# A nanobody against a Nocardioides DNA repair protein

We began with a nanobody modelled against the methylated-DNA--protein-cysteine methyltransferase of Nocardioides. Its CDR1 and CDR2 lay against the target's N-terminal helix, while CDR3 ran along the following loop to the next helix. Every structure and outcome here came from prediction, and none from experiment.

Our target: MDADYVEAVLAVVAAVPRGRVTTYGEVAAVVGRAGPRQVGQVLARHGSQVCWWRVVRADGTPPTCHDGTGLGLLRAEGTALRPDGRVDLGLAGG

Our starting nanobody: QVQLVESGGGLVQPGGSLRLSCAASGISIENKIAGWYRQAPGKQRELVARSYGNYLDVYADSVKGRFTISRDNDKSTVYLQMNSLKPEDTAVYYCNIVYWEPDSIYAKTSWGQGTQVTVSS

Computed backbone of the complex, before any changes:
């Protein structure tokens, strides 16, 4: 992964507002390169300076990187969670 | 309601310079992703430059060293300084802003109407 890609991923994640989430796939789409797996690798390795916990799987599963602290950070921001711990994405299928 | 208005386009000789402006209303551009794209007749729209907040600016290879994206958050305006212009830079130039609305996991992109740049003798 080149440095411009890493920085672009981090900058996109930094743009996600407090209390909201996006998905790895959406971050990849905004960057316009690579896929959700590579976004996840960037956030696990380089994401400590940005709000990495706001990036979740498409089914709402919180990230497990950074020693699994993401769920707690989502709760602290008031993110809507289902009883099973997944983020309630608030999306009825189109 | 987010609106973007480009200005600064025009006719210029090869080697000349232009500065494009993109004034945003209804949104703060601070910490948002802003970009300049261009579309020449018969071609697909292509990325020219993209600003990821105040951290990172990315350029198409064809414009590196000649074009500079910048922004003024207080004026909600994104700029594209275009130097050493060439005939192949002739296109309609569009700005956009990428952001998340409070109710969506999907990023939204708002586009301007475009401004024509023509580089010709």

With residues numbered sequentially along each chain, without an antibody scheme, the binder's Ile33, Tyr52, Tyr55 and Leu56 covered the first helix from Glu7 to Ala14. In CDR3, Trp100 sat where that helix gave way to the loop, and Ile105 rested on a hydrophobic patch. The backbone of the binder's Pro102, Ile105 and Ala107 formed hydrogen bonds to the target's Arg20, Thr22 and Glu26, respectively.

Each variant was made from the best design so far, which I'll call the parent sequence, and was compared with it.

## CDR3 and CDR2 across the target's surface

Let's start with W100M. The binder's Trp100 lay among the target's Val12, Ala15, Val16, Pro17, Thr22 and Val30, and also made a hydrogen bond to Thr22. With methionine there, computed binding went down sharply, and the nanobody could no longer be placed reliably. Methionine is hydrophobic too, but it probably could not replace the broad surface of the indole or its hydrogen-bond donor.

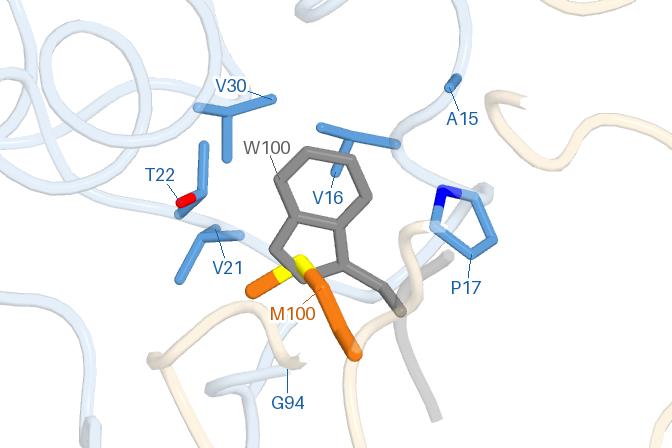
W100M beside the target's Ala15, Val16, Pro17, Thr22 and Val30, with the old side chain in gray, the new one in orange and target residues in blue. In every panel, a dashed line is a polar contact in that particular model; the text counts only contacts that most of the models share.

Two residues along came P102G. The binder's Pro102 had used its backbone to bond with the target's Arg20. Computed binding went up by a large margin, and this variant became the parent sequence. Gly102 kept the hydrogen bond, while over in CDR2, Leu56 picked up the target's Asp4. Proline restricts the backbone and glycine frees it, so the loop may have settled against the target with less strain.

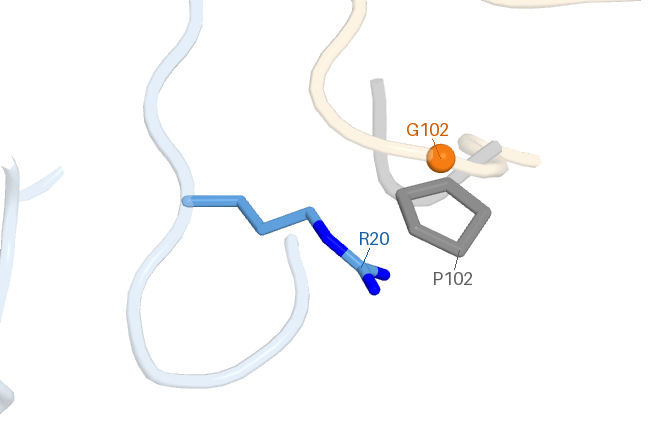
P102G in CDR3, next to the target's Arg20.

In CDR2, Y52V replaced a tyrosine that lay across the target's Ala8, Ala11 and Val12. The result was a steep drop in computed binding, with no dependable model of the complex. Alanines make a low, nonpolar stretch of helix, and a short, branched valine was probably unable to cover it as the ring had.

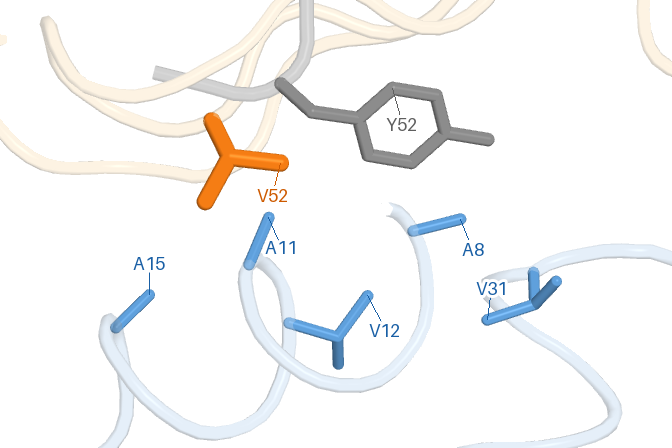
Y52V facing the target's Ala8, Ala11 and Val12.

The next variant combined L56N/S104F/A107Y. The binder's Leu56 had rested against the target's Asp4, Glu7 and Ala8, its Ser104 had grazed Val21, and its Ala107 had made a backbone hydrogen bond to Glu26. Computed binding went far down. The placement of the nanobody became uncertain, leaving no new contacts to inspect. Lost nonpolar surface in CDR2 or crowding by the new rings in CDR3 could have done it, but the edits could not be judged separately.

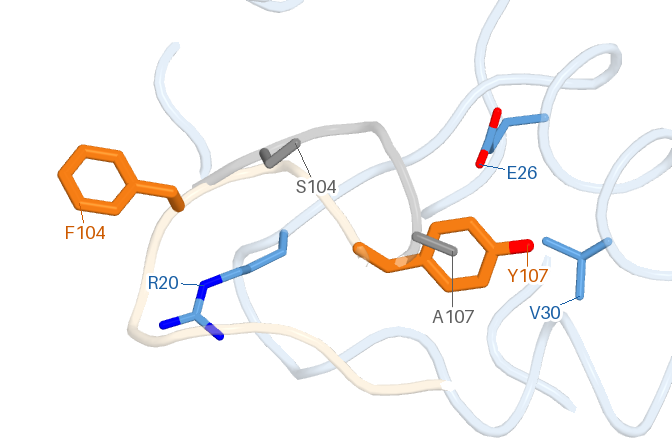
A107Y and S104F laid onto the earlier design's pose, near the target's Arg20, Glu26 and Val30.

With G102Y, a large ring replaced the glycine whose backbone bonded to the target's Arg20. This sent computed binding down. Tyr102 only brushed Arg20 and the hydrogen bond was gone, although the binder's Asp103 gained a backbone-to-backbone bond with the target's Gly93. A side chain here may have shifted the loop out of its preferred shape.

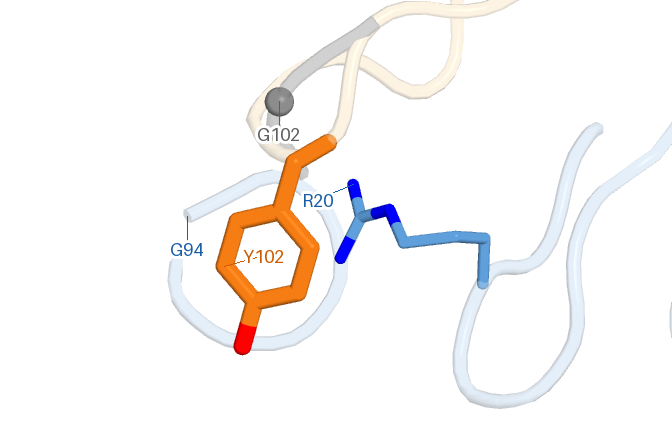
G102Y with the target's Arg20 and Gly94.

Then came Y52R/S104D/A107Y. In the parent sequence, Tyr52 covered the target's Ala8, Ala11 and Val12, Ser104 lightly touched its Val21, and the Ala107 backbone bonded to its Glu26. Computed binding fell heavily, and no trustworthy arrangement of the two proteins emerged. Charged arginine would be an awkward partner for that nonpolar patch, though the other edits may have contributed. A107Y had now appeared in two poor variants, in neither case alone.

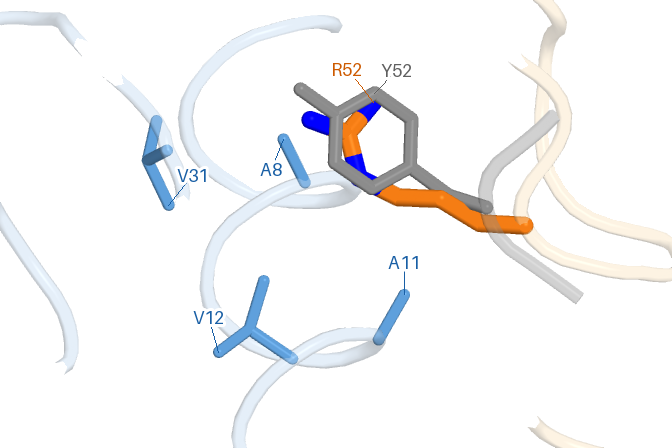
Y52R laid onto the earlier design's pose, opposite the target's Ala8, Ala11, Val12 and Val31.

## CDR1 and its neighbouring loops

N31R changed a CDR1 asparagine that only just reached the target's Ala15. Up went computed binding, and by a lot, so Arg31 joined Gly102 in the parent sequence. The arginine still only skimmed Ala15, while the binder's Tyr55 gained contact with the target's Leu10. A positive charge might suit a helix carrying acidic residues, but the contacts did not explain a gain this large.

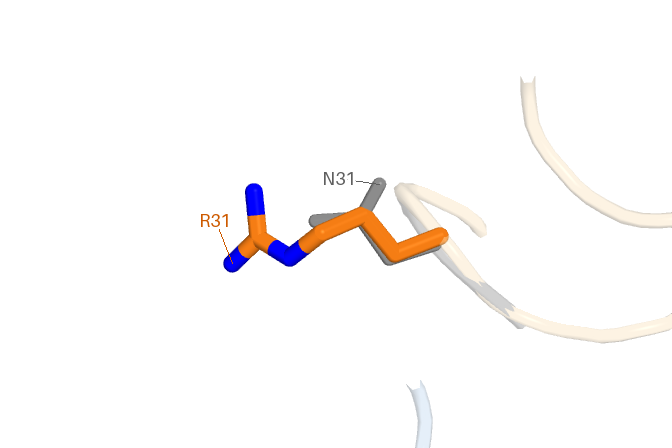
N31R in CDR1, with no target residue close enough to be drawn.

Y52L put leucine in place of the ring spanning the target's Ala8, Ala11 and Val12. Computed binding dropped a long way. Leu52 held on to Ala8 alone, and the losses spread: the binder's Tyr55, Leu56 and Trp100 came away from the target's Leu10, Asp4 and Val12, respectively. Together with the valine result, this suggested that hydrophobicity was not enough, and that a flat ring helped seat the surrounding residues.

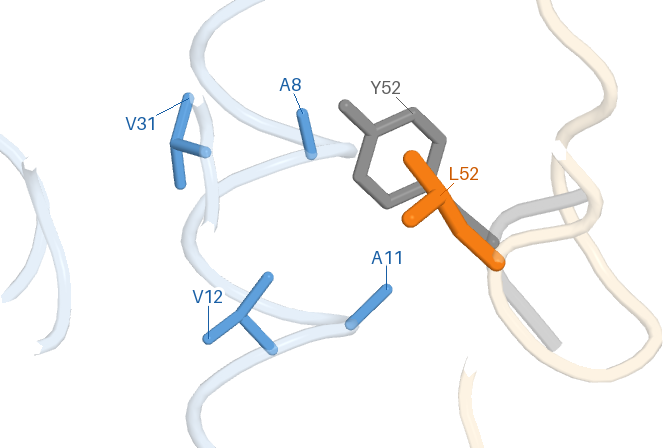
Y52L against the target's Ala8, Ala11, Val12 and Val31.

Back in CDR3, G102L replaced the glycine that bonded through its backbone to the target's Arg20. The variant took computed binding down steeply. Like tyrosine, leucine lost the hydrogen bond and kept only a glancing contact with Arg20. Proline had made that bond and still fared much worse than glycine, so this position probably favored both small size and backbone freedom.

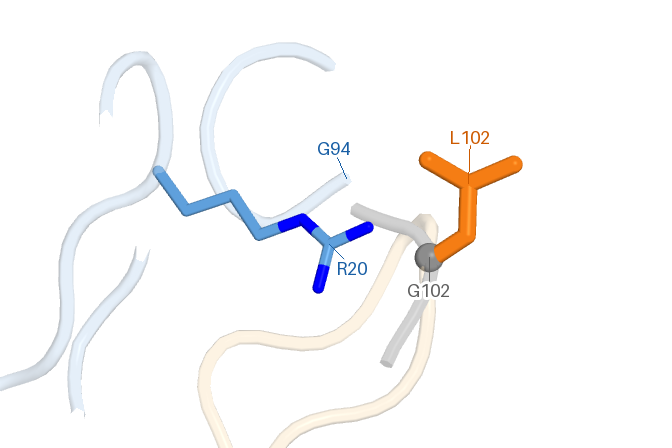
G102L near the target's Arg20 and Gly94.

## The faces of the two helices

Consider R50L/Y55L/V98W. The binder's Arg50 had hydrogen-bonded to the backbone of the target's Val30, which the binder's Val98 also touched. Tyr55 had stretched over the target's Glu7, Leu10, Ala11 and Ala14. Computed binding went down substantially, and the nanobody shifted on the target.

Trp98 reached the target's Val12, Val16, Thr22, Glu26 and Val30, with a hydrogen bond to Glu26, and the framework's Tyr37 and Leu47 joined the interface. But Leu50 made only faint contacts, Leu55 had no lasting partner, and Tyr52 left the target's Ala8 and Val12. The tryptophan's new contacts apparently could not make up for a loosened CDR2, although no single edit could be blamed from this variant.

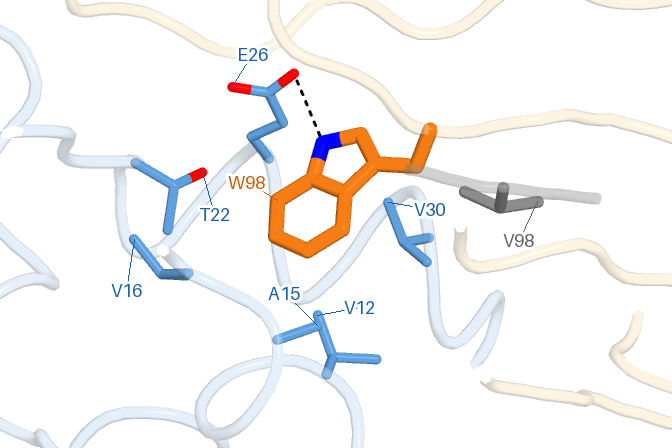
V98W among the target's Val12, Val16, Thr22, Glu26 and Val30.

L56R introduced a positive charge where leucine had leaned on the target's Asp4, Glu7 and Ala8. Computed binding held about level, and the parent sequence stayed. Arg56 formed a salt bridge with Asp4, lay against Glu7 and made a backbone hydrogen bond to it, but it no longer reached Ala8, and the binder's Tyr52 lost the target's Val12. Exposed salt bridges compete with water, so the polar gains may simply have balanced the lost packing.

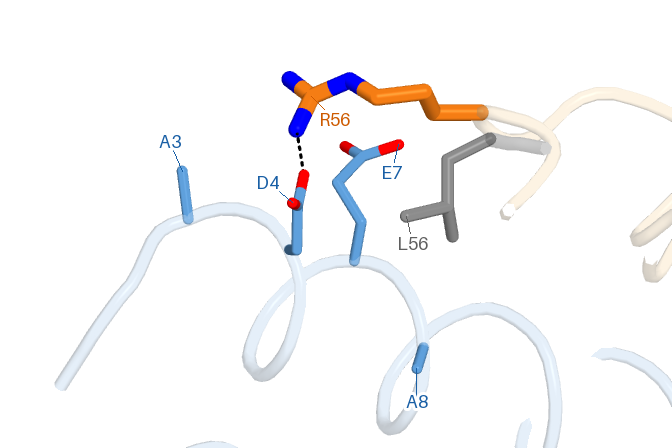
L56R alongside the target's Asp4, Glu7 and Ala8.

Y55F/L56I/Y106W involved two loops. Tyr55 had covered the target's Glu7, Leu10, Ala11 and Ala14, Leu56 had met its Asp4, Glu7 and Ala8, and Tyr106 had rested on its Glu26. Here computed binding went up, and all three edits entered the parent sequence.

Phe55 kept the tyrosine's partners and added the target's Val50. Ile56 retained Asp4 and Glu7, Trp106 stayed on Glu26, and the binder's Asp103 now lay against the target's Arg20. Removing the hydroxyl may have suited the nonpolar surroundings of Leu10 and Val50, but the credit belonged to the edits as a group.

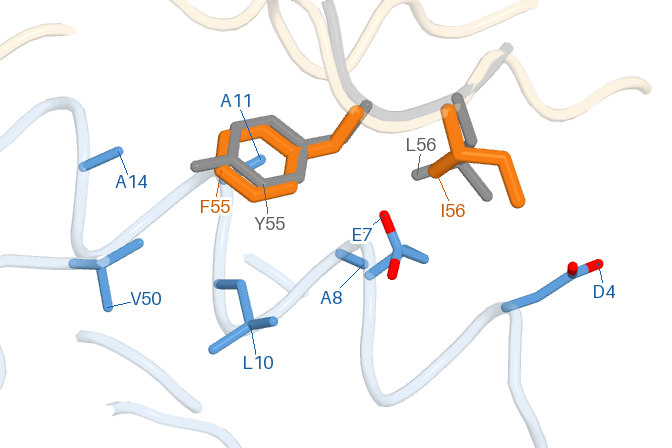
Y55F and L56I with the target's Asp4, Glu7, Ala8, Leu10, Ala11, Ala14 and Val50.

## The alanine patch and the loops around Val21

R31M exchanged the CDR1 arginine, which had only slight contact with the target's Ala14 and Ala15, for an uncharged chain. There was little change in computed binding, so Arg31 remained. Met31 brushed the same alanines as well as Ala11, and the binder's Asp103 lost the target's Arg20. This weakened the case for charge as the reason behind N31R. Arginine and methionine are both longer than asparagine, and length may have mattered more.

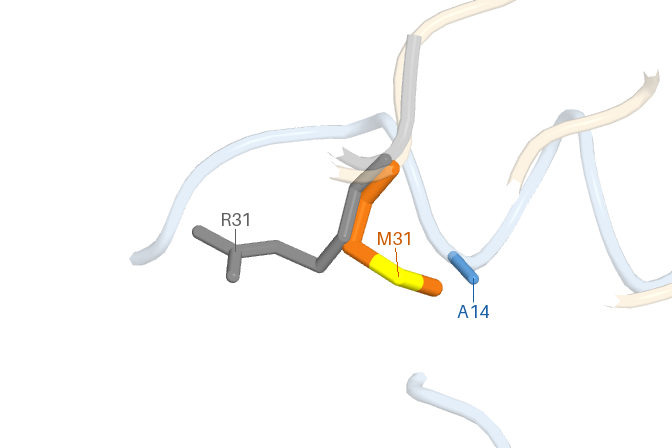
R31M close to the target's Ala14.

Y52F removed just the hydroxyl from the ring lying over the target's Ala8, Ala11 and Val12. Computed binding was essentially unchanged, and the parent sequence kept its tyrosine. Phe52 covered the same residues. Elsewhere, the binder's Arg50 gained a hydrogen bond to the backbone of the target's Val31, and Asp103 parted from the target's Arg20. Set beside valine and leucine, this pointed to the aromatic ring as the useful feature, with the hydroxyl dispensable.

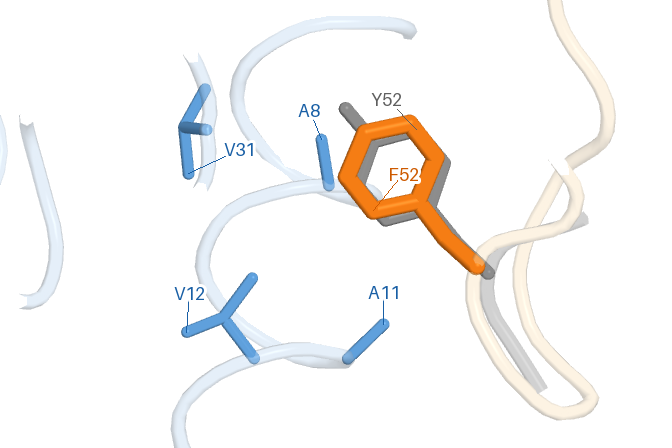
Y52F over the target's Ala8, Ala11, Val12 and Val31.

In I105H, the edit fell on an isoleucine nestled against the target's Val21, Leu89 and Leu91, its backbone bonded to Thr22. A large fall in computed binding followed. His105 touched the target's Arg20, Val21, Val87 and Leu89 and bonded to the Val21 backbone, while the binder's Trp106 gained hydrogen bonds to the target backbone at Leu89 and Gly90.

However, both position 105 and Trp100 lost their bonds to Thr22, and the binder's Ile33 and Trp100 lost the target's Ala11 and Val12, respectively. The polar ring probably fitted the hydrophobic patch poorly and drew CDR3 out of place.

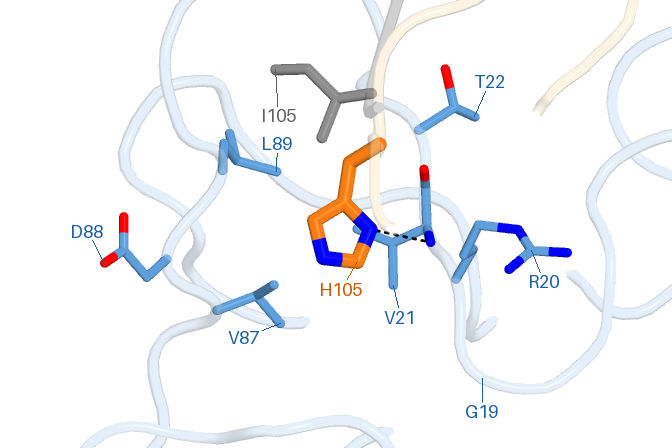
I105H amid the target's Arg20, Val21, Thr22, Val87 and Leu89.

F55L altered the CDR2 residue that spanned the target's Glu7, Leu10, Ala11, Ala14 and Val50. With leucine, computed binding went down by a wide margin. Leu55 retained only Ala11, which the binder's Ile33 now lost, although Arg50 gained a bond to the target's Val31 backbone. As at position 52, leucine seemed to lack the reach and flat face of a ring.

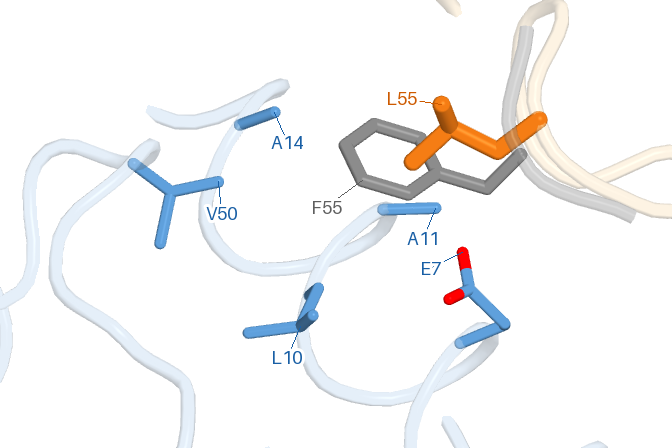
F55L facing the target's Glu7, Leu10, Ala11, Ala14 and Val50.

## The whole interface

The best design overall carried N31R/Y55F/L56I/P102G/Y106W. Its computed binding had gone far up from the start, and its interface was predicted with confidence.

Its sequence: QVQLVESGGGLVQPGGSLRLSCAASGISIERKIAGWYRQAPGKQRELVARSYGNFIDVYADSVKGRFTISRDNDKSTVYLQMNSLKPEDTAVYYCNIVYWEGDSIWAKTSWGQGTQVTVSS

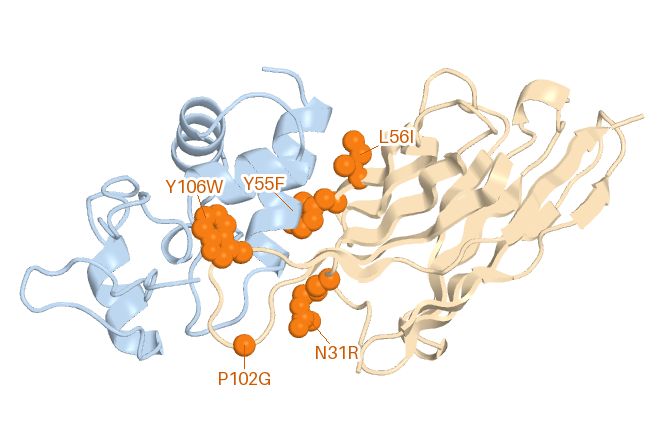
The whole final complex, with the target in pale blue, the binder in pale orange and the side chains that differ from the start as orange spheres.

So what did this target want from a binder? Along its alanine-rich first helix, the predictions favored aromatic rings at binder positions 52 and 55. Tyrosine and phenylalanine served about equally at 52, and the best design had phenylalanine at 55. In CDR3, they favored tryptophan at 100, for its broad face and its bond to the target's Thr22, glycine at 102, and a nonpolar isoleucine at 105. These went with backbone hydrogen bonds from CDR3 to the target's Arg20, Thr22 and Glu26.

The edges allowed more choice. Binder position 31 did well with a long side chain, charged or neutral. Position 56 accepted leucine or arginine, and isoleucine there, like tryptophan at 106, was part of a favorable combination.

The predictions disfavored swapping the rings at 52, 55 or 100 for aliphatic chains, placing proline or a bulky residue at 102, and putting histidine at 105. They also gave no net reward for new contacts that came at the cost of CDR2's fit on the helix or CDR3's hydrogen bonds along the loop.